# Nanobody mutations against a clostridial anti-sigma F factor antagonist

The target was the anti-sigma F factor antagonist from Clostridia, possibly one domain of the full protein. Its site was mostly helical, with hydrophobic side chains among serines, glycines and lysines.

Target sequence: MYLKFDKSLDSLIVHLIGELDHHSAEEVRVKIDDRIERDNITKVILDFSKVTFMDSSGIGAVVGRYKKVSAKGGKICVADVNSSVNRVFELSGLFKIIKKFDNVDEAVRCI

Starting nanobody: EVQLVESGGGVVQPGGSLRLSCVASRITLRDKFVAWYRQTPGNQRDWLATIFDGDLTIYADSVKGRFTVSRDNAKNTVYLQMNSLRPEDTALYYCRDLFHGYWGQGTLVTVSS

The predicted pose of the binder on its target:
Amino acid sequence: MYLKFDKSLDSLIVHLIGELDHHSAEEVRVKIDDRIERDNITKVILDFSKVTFMDSSGIGAVVGRYKKVSAKGGKICVADVNSSVNRVFELSGLFKIIKKFDNVDEAVRCI
Amino acid sequence: EVQLVESGGGVVQPGGSLRLSCVASRITLRDKFVAWYRQTPGNQRDWLATIFDGDLTIYADSVKGRFTVSRDNAKNTVYLQMNSLRPEDTALYYCRDLFHGYWGQGTLVTVSS
Repeated sequence: MYLKFDKSLDSLIVHLIGELDHHSAEEVRVKIDDRIERDNITKVILDFSKVTFMDSSGIGAVVGRYKKVSAKGGKICVADVNSSVNRVFELSGLFKIIKKFDNVDEAVRCI
Repeated sequence: EVQLVESGGGVVQPGGSLRLSCVASRITLRDKFVAWYRQTPGNQRDWLATIFDGDLTIYADSVKGRFTVSRDNAKNTVYLQMNSLRPEDTALYYCRDLFHGYWGQGTLVTVSS
């Protein structure tokens, strides 16, 4: 798993590249939390366009970021999820609390 | 292939309470993400609540404040405590492991006067 950060307006864009699983979830948590704290971020966009696989640890990392950002009164969303990731978000009920966008550009405009 | 077994359904009056159980006999639920759903005839299953790793829980708006999901690792069981039950809560209730499970038979809850 590799993370790339971009900033657009007041939103942090997190590009996730690879597999979001038990091997990568802790690194994802630590790096995102550090960047949120450093820049006092309240809007987070998780770019899933390069995420090929996600397991229960990956879900935990996403939900944890939701709780952290929501506690600050902020928002988190996901963009460009594939069909397998989409199914997990649907079954878990996460789309009831985390909004999905087709792509990052839409997410930046509408978050 | 993992299947969880639902139990604890029954007939209850409006305003009453029931506790449903979700039990596994051959796997440990400790690190599993478990969700509860319900279904009425002719409709798709509606998601109700999910318990994630640890104490992290989320709820559908229709049940928030009335239903509580909990886990007892010693009994390898996930519970759905349902309070302030209404006639519209009448349904077949299911639990499922999010990654490795199939749908079970469910447990019927009937709320009627």

Residues are numbered sequentially along each chain, not by an antibody scheme. Every structure and outcome here was computed, and none was measured. Each mutant was made from the running best, initially the starting nanobody, and compared with it.

## 1. Phe33 to Trp and Ile58 to Met

With both mutations made, binding was predicted to be far poorer. In CDR1, Phe33 had rested against target Ser56 and Ile59, while Ile58 in CDR2 met target Leu94 and Ile97. The mutant could not be placed reliably, and neither mutation could be blamed individually.

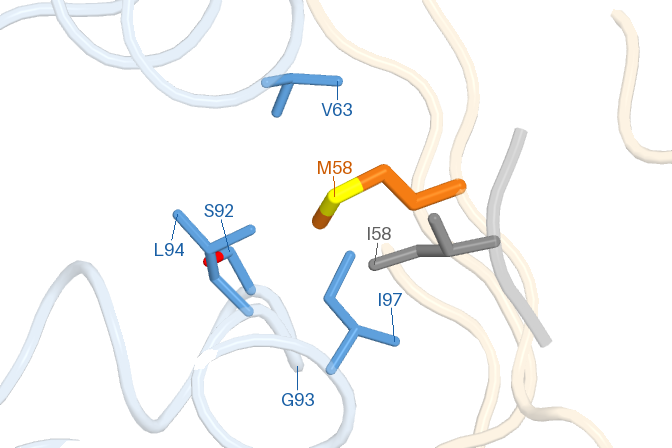
Ile58 to Met near target Leu94 and Ile97, with the old side chain gray, the new one orange and target residues blue. Only one of the repeated predictions is pictured each time, with dashes for its possible hydrogen bonds; a bond that most other predictions lack is treated as absent in the text.

## 2. Phe52 to Asp

This mutation left predicted affinity greatly diminished. Phe52 in CDR2 had lain against target Ile59, Val63, Ser92 and Leu94, a largely hydrophobic patch where a carboxylate would probably be costly to bury. No dependable pose emerged.

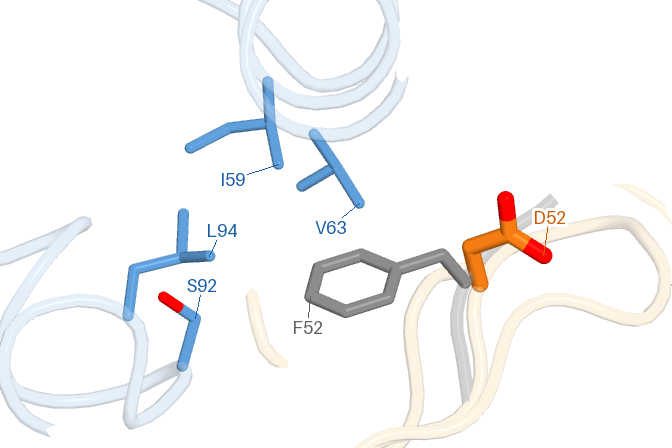
Phe52 to Asp, laid onto the earlier pose, with target Ile59, Val63, Ser92 and Leu94.

## 3. Phe33 to Leu and Leu56 to Ala

This pair hardly changed predicted binding and was not kept. Leu33 preserved contact with target Ser56 and Ile59. In CDR2, Leu56 had leaned on target Val63, whereas alanine only grazed Val63 and Lys67. New hydrogen bonds, from the binder's Asp31 backbone to target Ser56 and from its Asp53 to target Ser57, may have compensated.

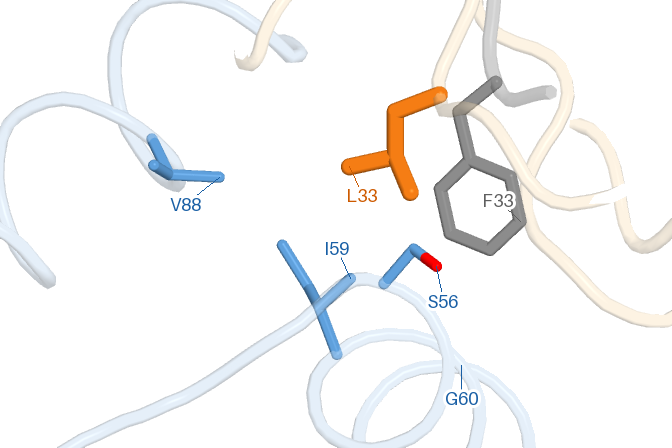
Phe33 to Leu beside target Ser56, Ile59, Gly60 and Val88.

## 4. Phe99 to His

The predicted effect on binding was favorable, and this mutant became the running best. Phe99 in CDR3 had touched target Asp55, Ser56, Ile59 and Val88; histidine touched only Ser56, a plausible neighbor for a polar ring. Elsewhere, binder Asp53 gained a salt bridge and a backbone hydrogen bond with target Lys67, while binder Trp47 lost its hydrogen bond to target Ser92. The benefit may have come from this wider rearrangement.

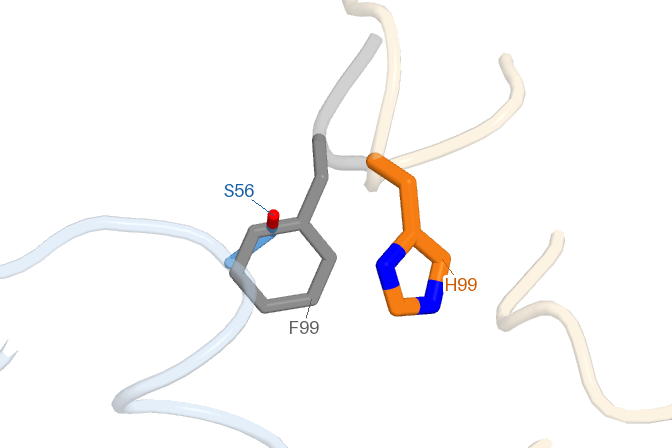
Phe99 to His beside target Ser56, with the old binder laid onto the new pose.

## 5. Phe52 to Ile

With isoleucine in place, predicted binding fell sharply. Phe52 had reached target Val63 and Leu94, but Ile52 reached only Val63. A shorter, branched side chain apparently could not span the patch.

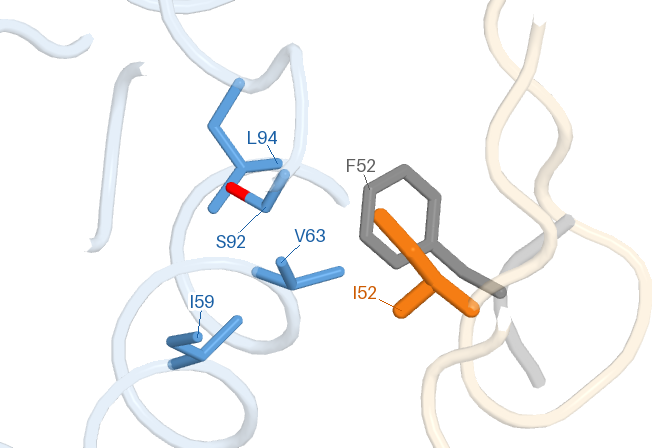
Phe52 to Ile among target Ile59, Val63, Ser92 and Leu94.

## 6. Thr50 to Tyr

For predicted binding, this mutation was very harmful. Thr50 in CDR2 had hydrogen bonded to the backbone of target Ser92. Tyrosine carries its hydroxyl much farther out, on a ring that probably did not fit, and the modelled complex became unreliable.

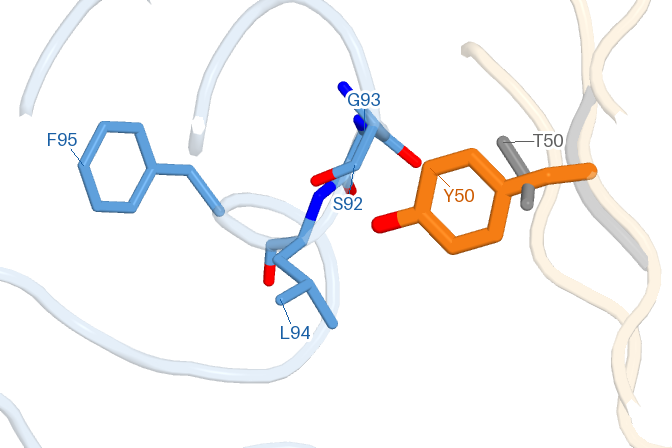
Thr50 to Tyr, laid onto the earlier pose, near target Ser92, Gly93 and Leu94.

## 7. Phe33 to Glu and His99 to Asp

With these two mutations, binding was expected to be much poorer. Glu33 kept phenylalanine's contact with target Ile59 but lost Gly60, while Asp99 stayed against target Ser56 and added a hydrogen bond to it. Binder Asp53 lost its salt bridge to target Lys67. Charge beside the hydrophobic Ile59 was a possible cause, but this mutant did not separate the two effects.

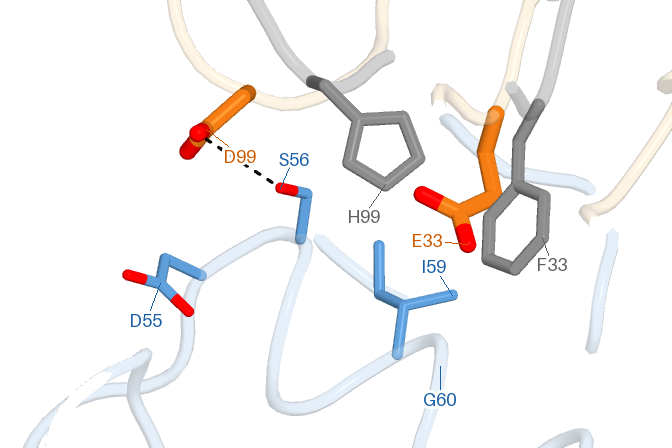
Phe33 to Glu and His99 to Asp near target Asp55, Ser56, Ile59 and Gly60.

## 8. Phe33 to His and Leu98 to Phe

Predicted affinity improved, and the pair joined His99 in the running best. Phe33 had touched target Ile59 and Gly60; histidine lay against Ser56 and Ile59 and hydrogen bonded to the Ser56 backbone. In CDR3, Leu98 had met only target Ser92, whereas phenylalanine also covered Ile59 and Leu91. The added bond and broader hydrophobic cover could both have helped, outweighing the loss of binder Asp53's links to target Lys67.

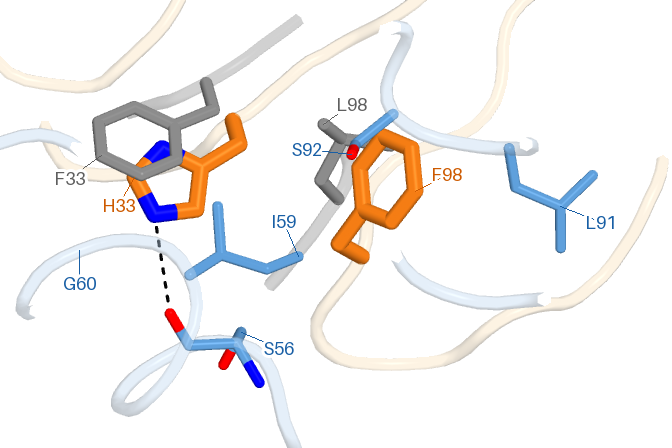
Phe33 to His and Leu98 to Phe with target Ser56, Ile59, Gly60, Leu91 and Ser92.

## 9. Phe52 to Trp

Tryptophan hurt predicted binding badly, leaving no trustworthy pose. Phe52 had fitted against target Ile59, Val63 and Leu94. The replacement was still aromatic, but its double ring was probably too large for that space.

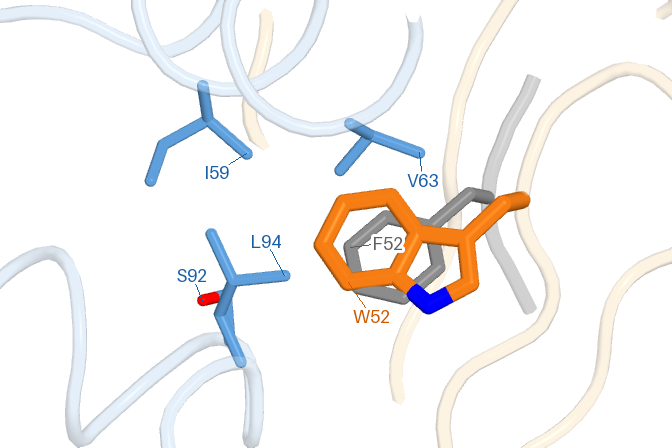
Phe52 to Trp among target Ile59, Val63, Ser92 and Leu94.

## 10. His33 to Gly

The computed effect on binding was strongly detrimental. Glycine gave up histidine's hydrogen bond to the target Ser56 backbone and its packing against Ser56 and Ile59. The pose shifted, and binder Phe52 lost target Leu94, suggesting that the side chain at 33 helped to seat the nanobody.

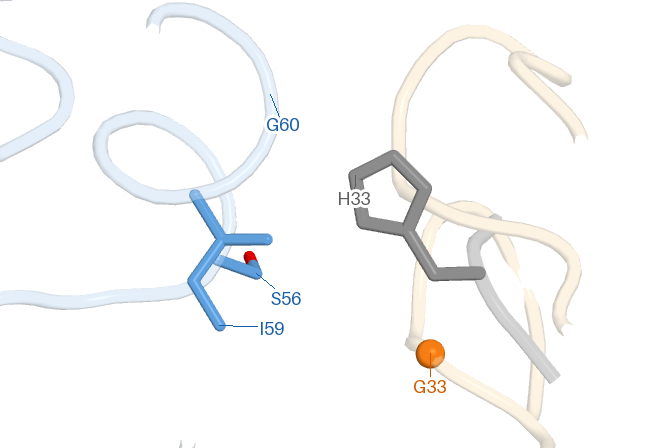
His33 to Gly beside target Ser56, Ile59 and Gly60.

## 11. Thr50 to Arg

With arginine in place, predicted binding dropped steeply, and the nanobody had no convincing placement. The long, charged side chain was presumably ill suited to threonine's close approach to the target Ser92 backbone.

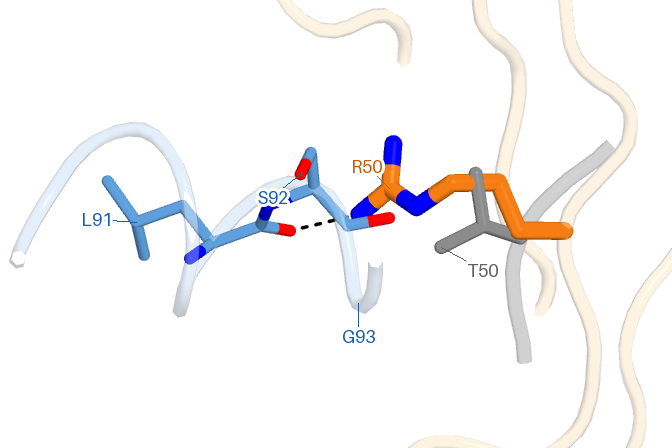
Thr50 to Arg near target Leu91, Ser92 and Gly93.

## 12. Leu56 to Arg and Phe98 to Leu

This pair was predicted to be very harmful to binding, and the pose became uncertain. Leu56 had rested against target Tyr66, and Phe98 against target Ile59, Leu91 and Ser92. Arginine may have been repelled by target Lys67, or leucine may have covered too little surface; the two could not be told apart.

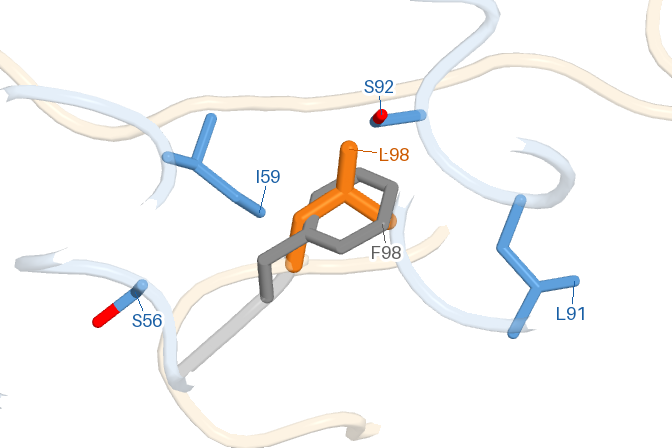
Phe98 to Leu, laid onto the earlier pose, with target Ser56, Ile59, Leu91 and Ser92.

## 13. His99 to Asp

With this mutation alone, binding was predicted to be better, and Asp99 was carried forward. Histidine had both pressed against target Ser56 and hydrogen bonded to it; aspartate kept only the bond. A carboxylate is a good acceptor for a serine hydroxyl, but the contacts did not explain the gain. The result cast suspicion on Glu33 in mutant 7, although the background differed.

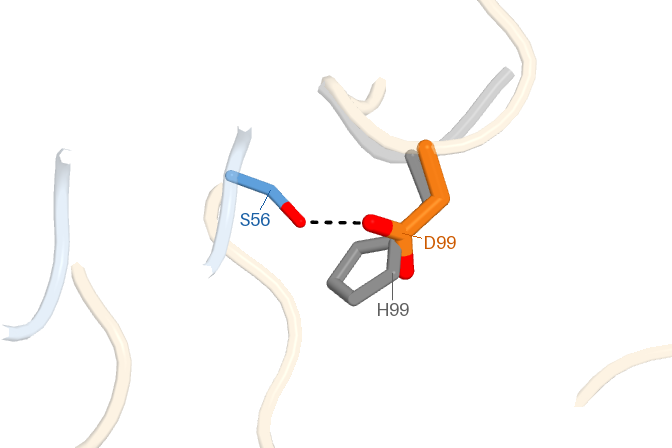
His99 to Asp beside target Ser56.

## 14. Phe52 to Leu

Predicted affinity was much diminished, with no reliable pose. Leucine was hydrophobic but lacked the flat ring that had covered target Ile59, Val63 and Leu94, which again pointed to shape as the requirement.

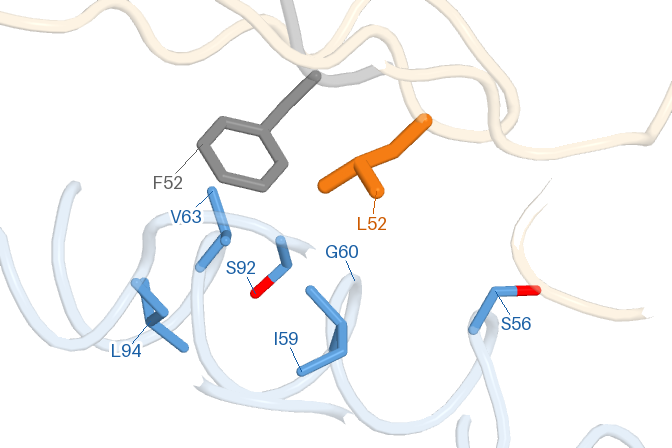
Phe52 to Leu among target Ile59, Val63, Ser92 and Leu94.

## 15. Thr50 to Ala

Alanine severely hurt predicted binding. It could not make threonine's hydrogen bond to the target Ser92 backbone and held no lasting contact. Binder Trp47 picked up a bond to that backbone, but binder His33 lost its contacts with target Ile59 and Gly60. Alongside tyrosine and arginine, this suggested that position 50 needed both small size and a hydroxyl.

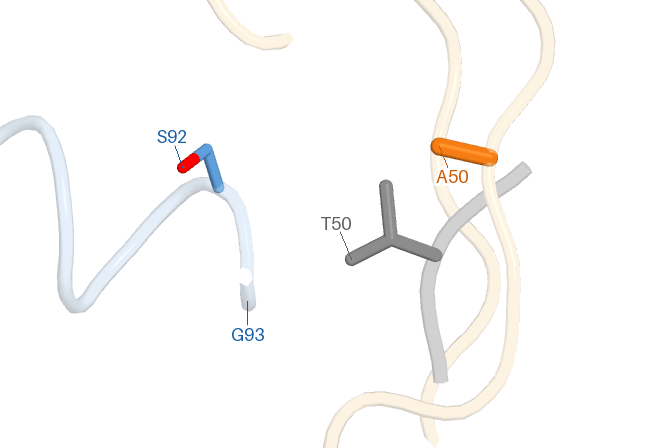
Thr50 to Ala beside target Ser92 and Gly93.

## 16. Phe52 to Met

The predicted effect on binding was highly detrimental, and no credible complex formed. Methionine's flexible chain apparently could not replace a rigid ring against target Ile59, Val63 and Leu94.

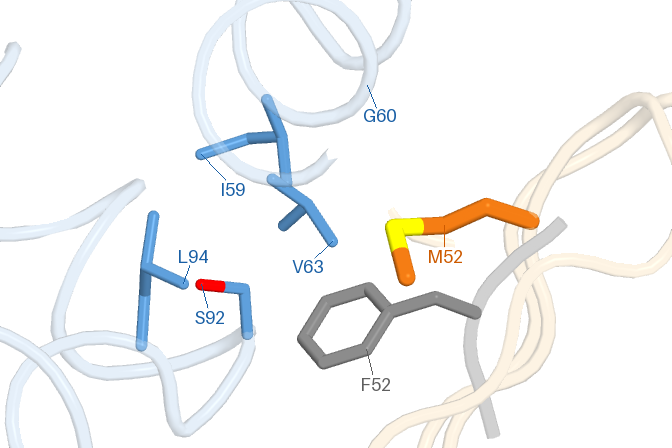
Phe52 to Met among target Ile59, Val63, Ser92 and Leu94.

## 17. Asp55 to Glu

With glutamate in place, predicted binding stayed about level, and the mutation was not kept. The binder's Asp55 in CDR2 had formed a salt bridge with target Lys67, whereas Glu55 made no persistent contact. The bridge therefore seemed to contribute little.

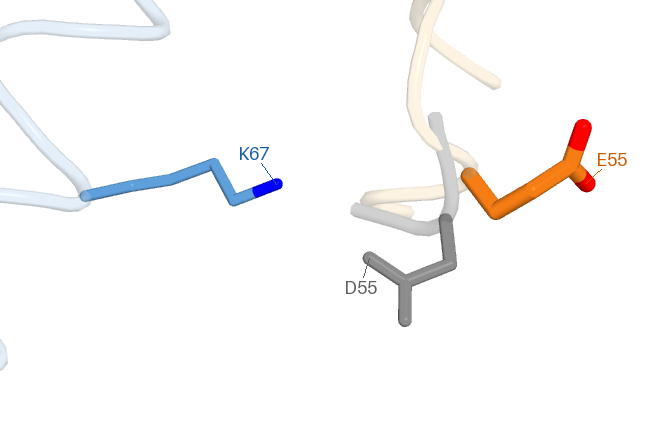
Binder Asp55 to Glu near target Lys67.

## 18. His33 to Phe and Phe98 to Leu

For predicted binding, this double reversion was very harmful and left no dependable pose. It removed His33's ability to hydrogen bond to the backbones of target Ser56 and Gly60, along with the Phe98 ring against target Ile59, Leu91 and Ser92. Phe33 and Leu98 had been tolerated with Phe99 or His99, so Asp99 may have depended on one or both of their replacements.

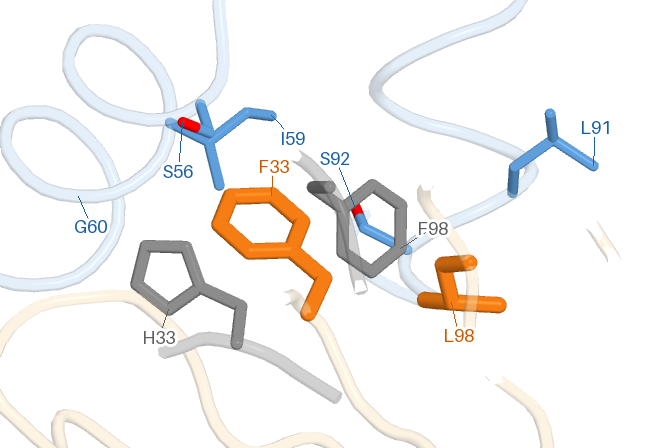
His33 to Phe and Phe98 to Leu with target Ser56, Ile59, Gly60, Leu91 and Ser92.

## The overall best

Mutant 13 was the best design, carrying Phe33 to His, Leu98 to Phe and Phe99 to Asp. It was predicted to bind far better than the starting nanobody, with a confidently modelled interface.

Final nanobody: EVQLVESGGGVVQPGGSLRLSCVASRITLRDKHVAWYRQTPGNQRDWLATIFDGDLTIYADSVKGRFTVSRDNAKNTVYLQMNSLRPEDTALYYCRDFDHGYWGQGTLVTVSS

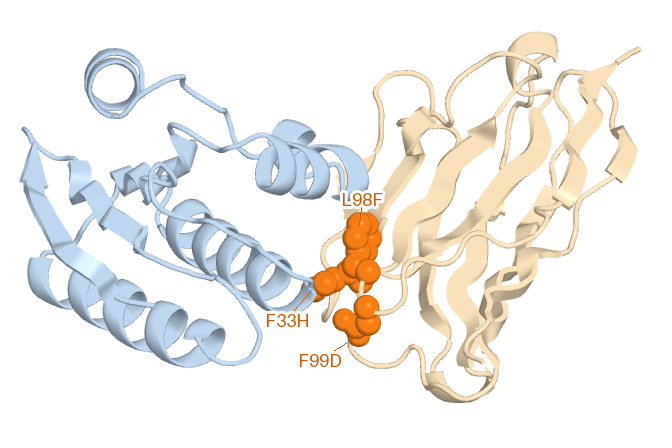
The final complex, with the target pale blue, the binder pale orange and side chains that differ from the start as orange spheres.

## What the predictions favored

The predictions favored phenylalanine at binder position 52, against target Ile59, Val63 and Leu94, and threonine at 50, bonded to the target Ser92 backbone. Every replacement tried at either position was far worse.

They also favored His33, bonded to the backbones of target Ser56 and Gly60, together with Phe98 over target Ile59 and Leu91. Position 99 preferred a polar partner for target Ser56, with aspartate best when His33 and Phe98 were present. The binder's framework residues Tyr37, Trp47 and Asp61 met target Leu91, the Ser92–Gly93 stretch and Lys96 respectively, but were never varied. Salt bridges to target Lys67 appeared dispensable.

The changes to avoid were any departure from phenylalanine's shape at 52, added bulk or a missing hydroxyl at 50, and glycine at 33. Tryptophan or glutamate at 33, methionine at 58, arginine at 56 and a return to leucine at 98 also warranted caution, though their predicted losses came only in double mutants.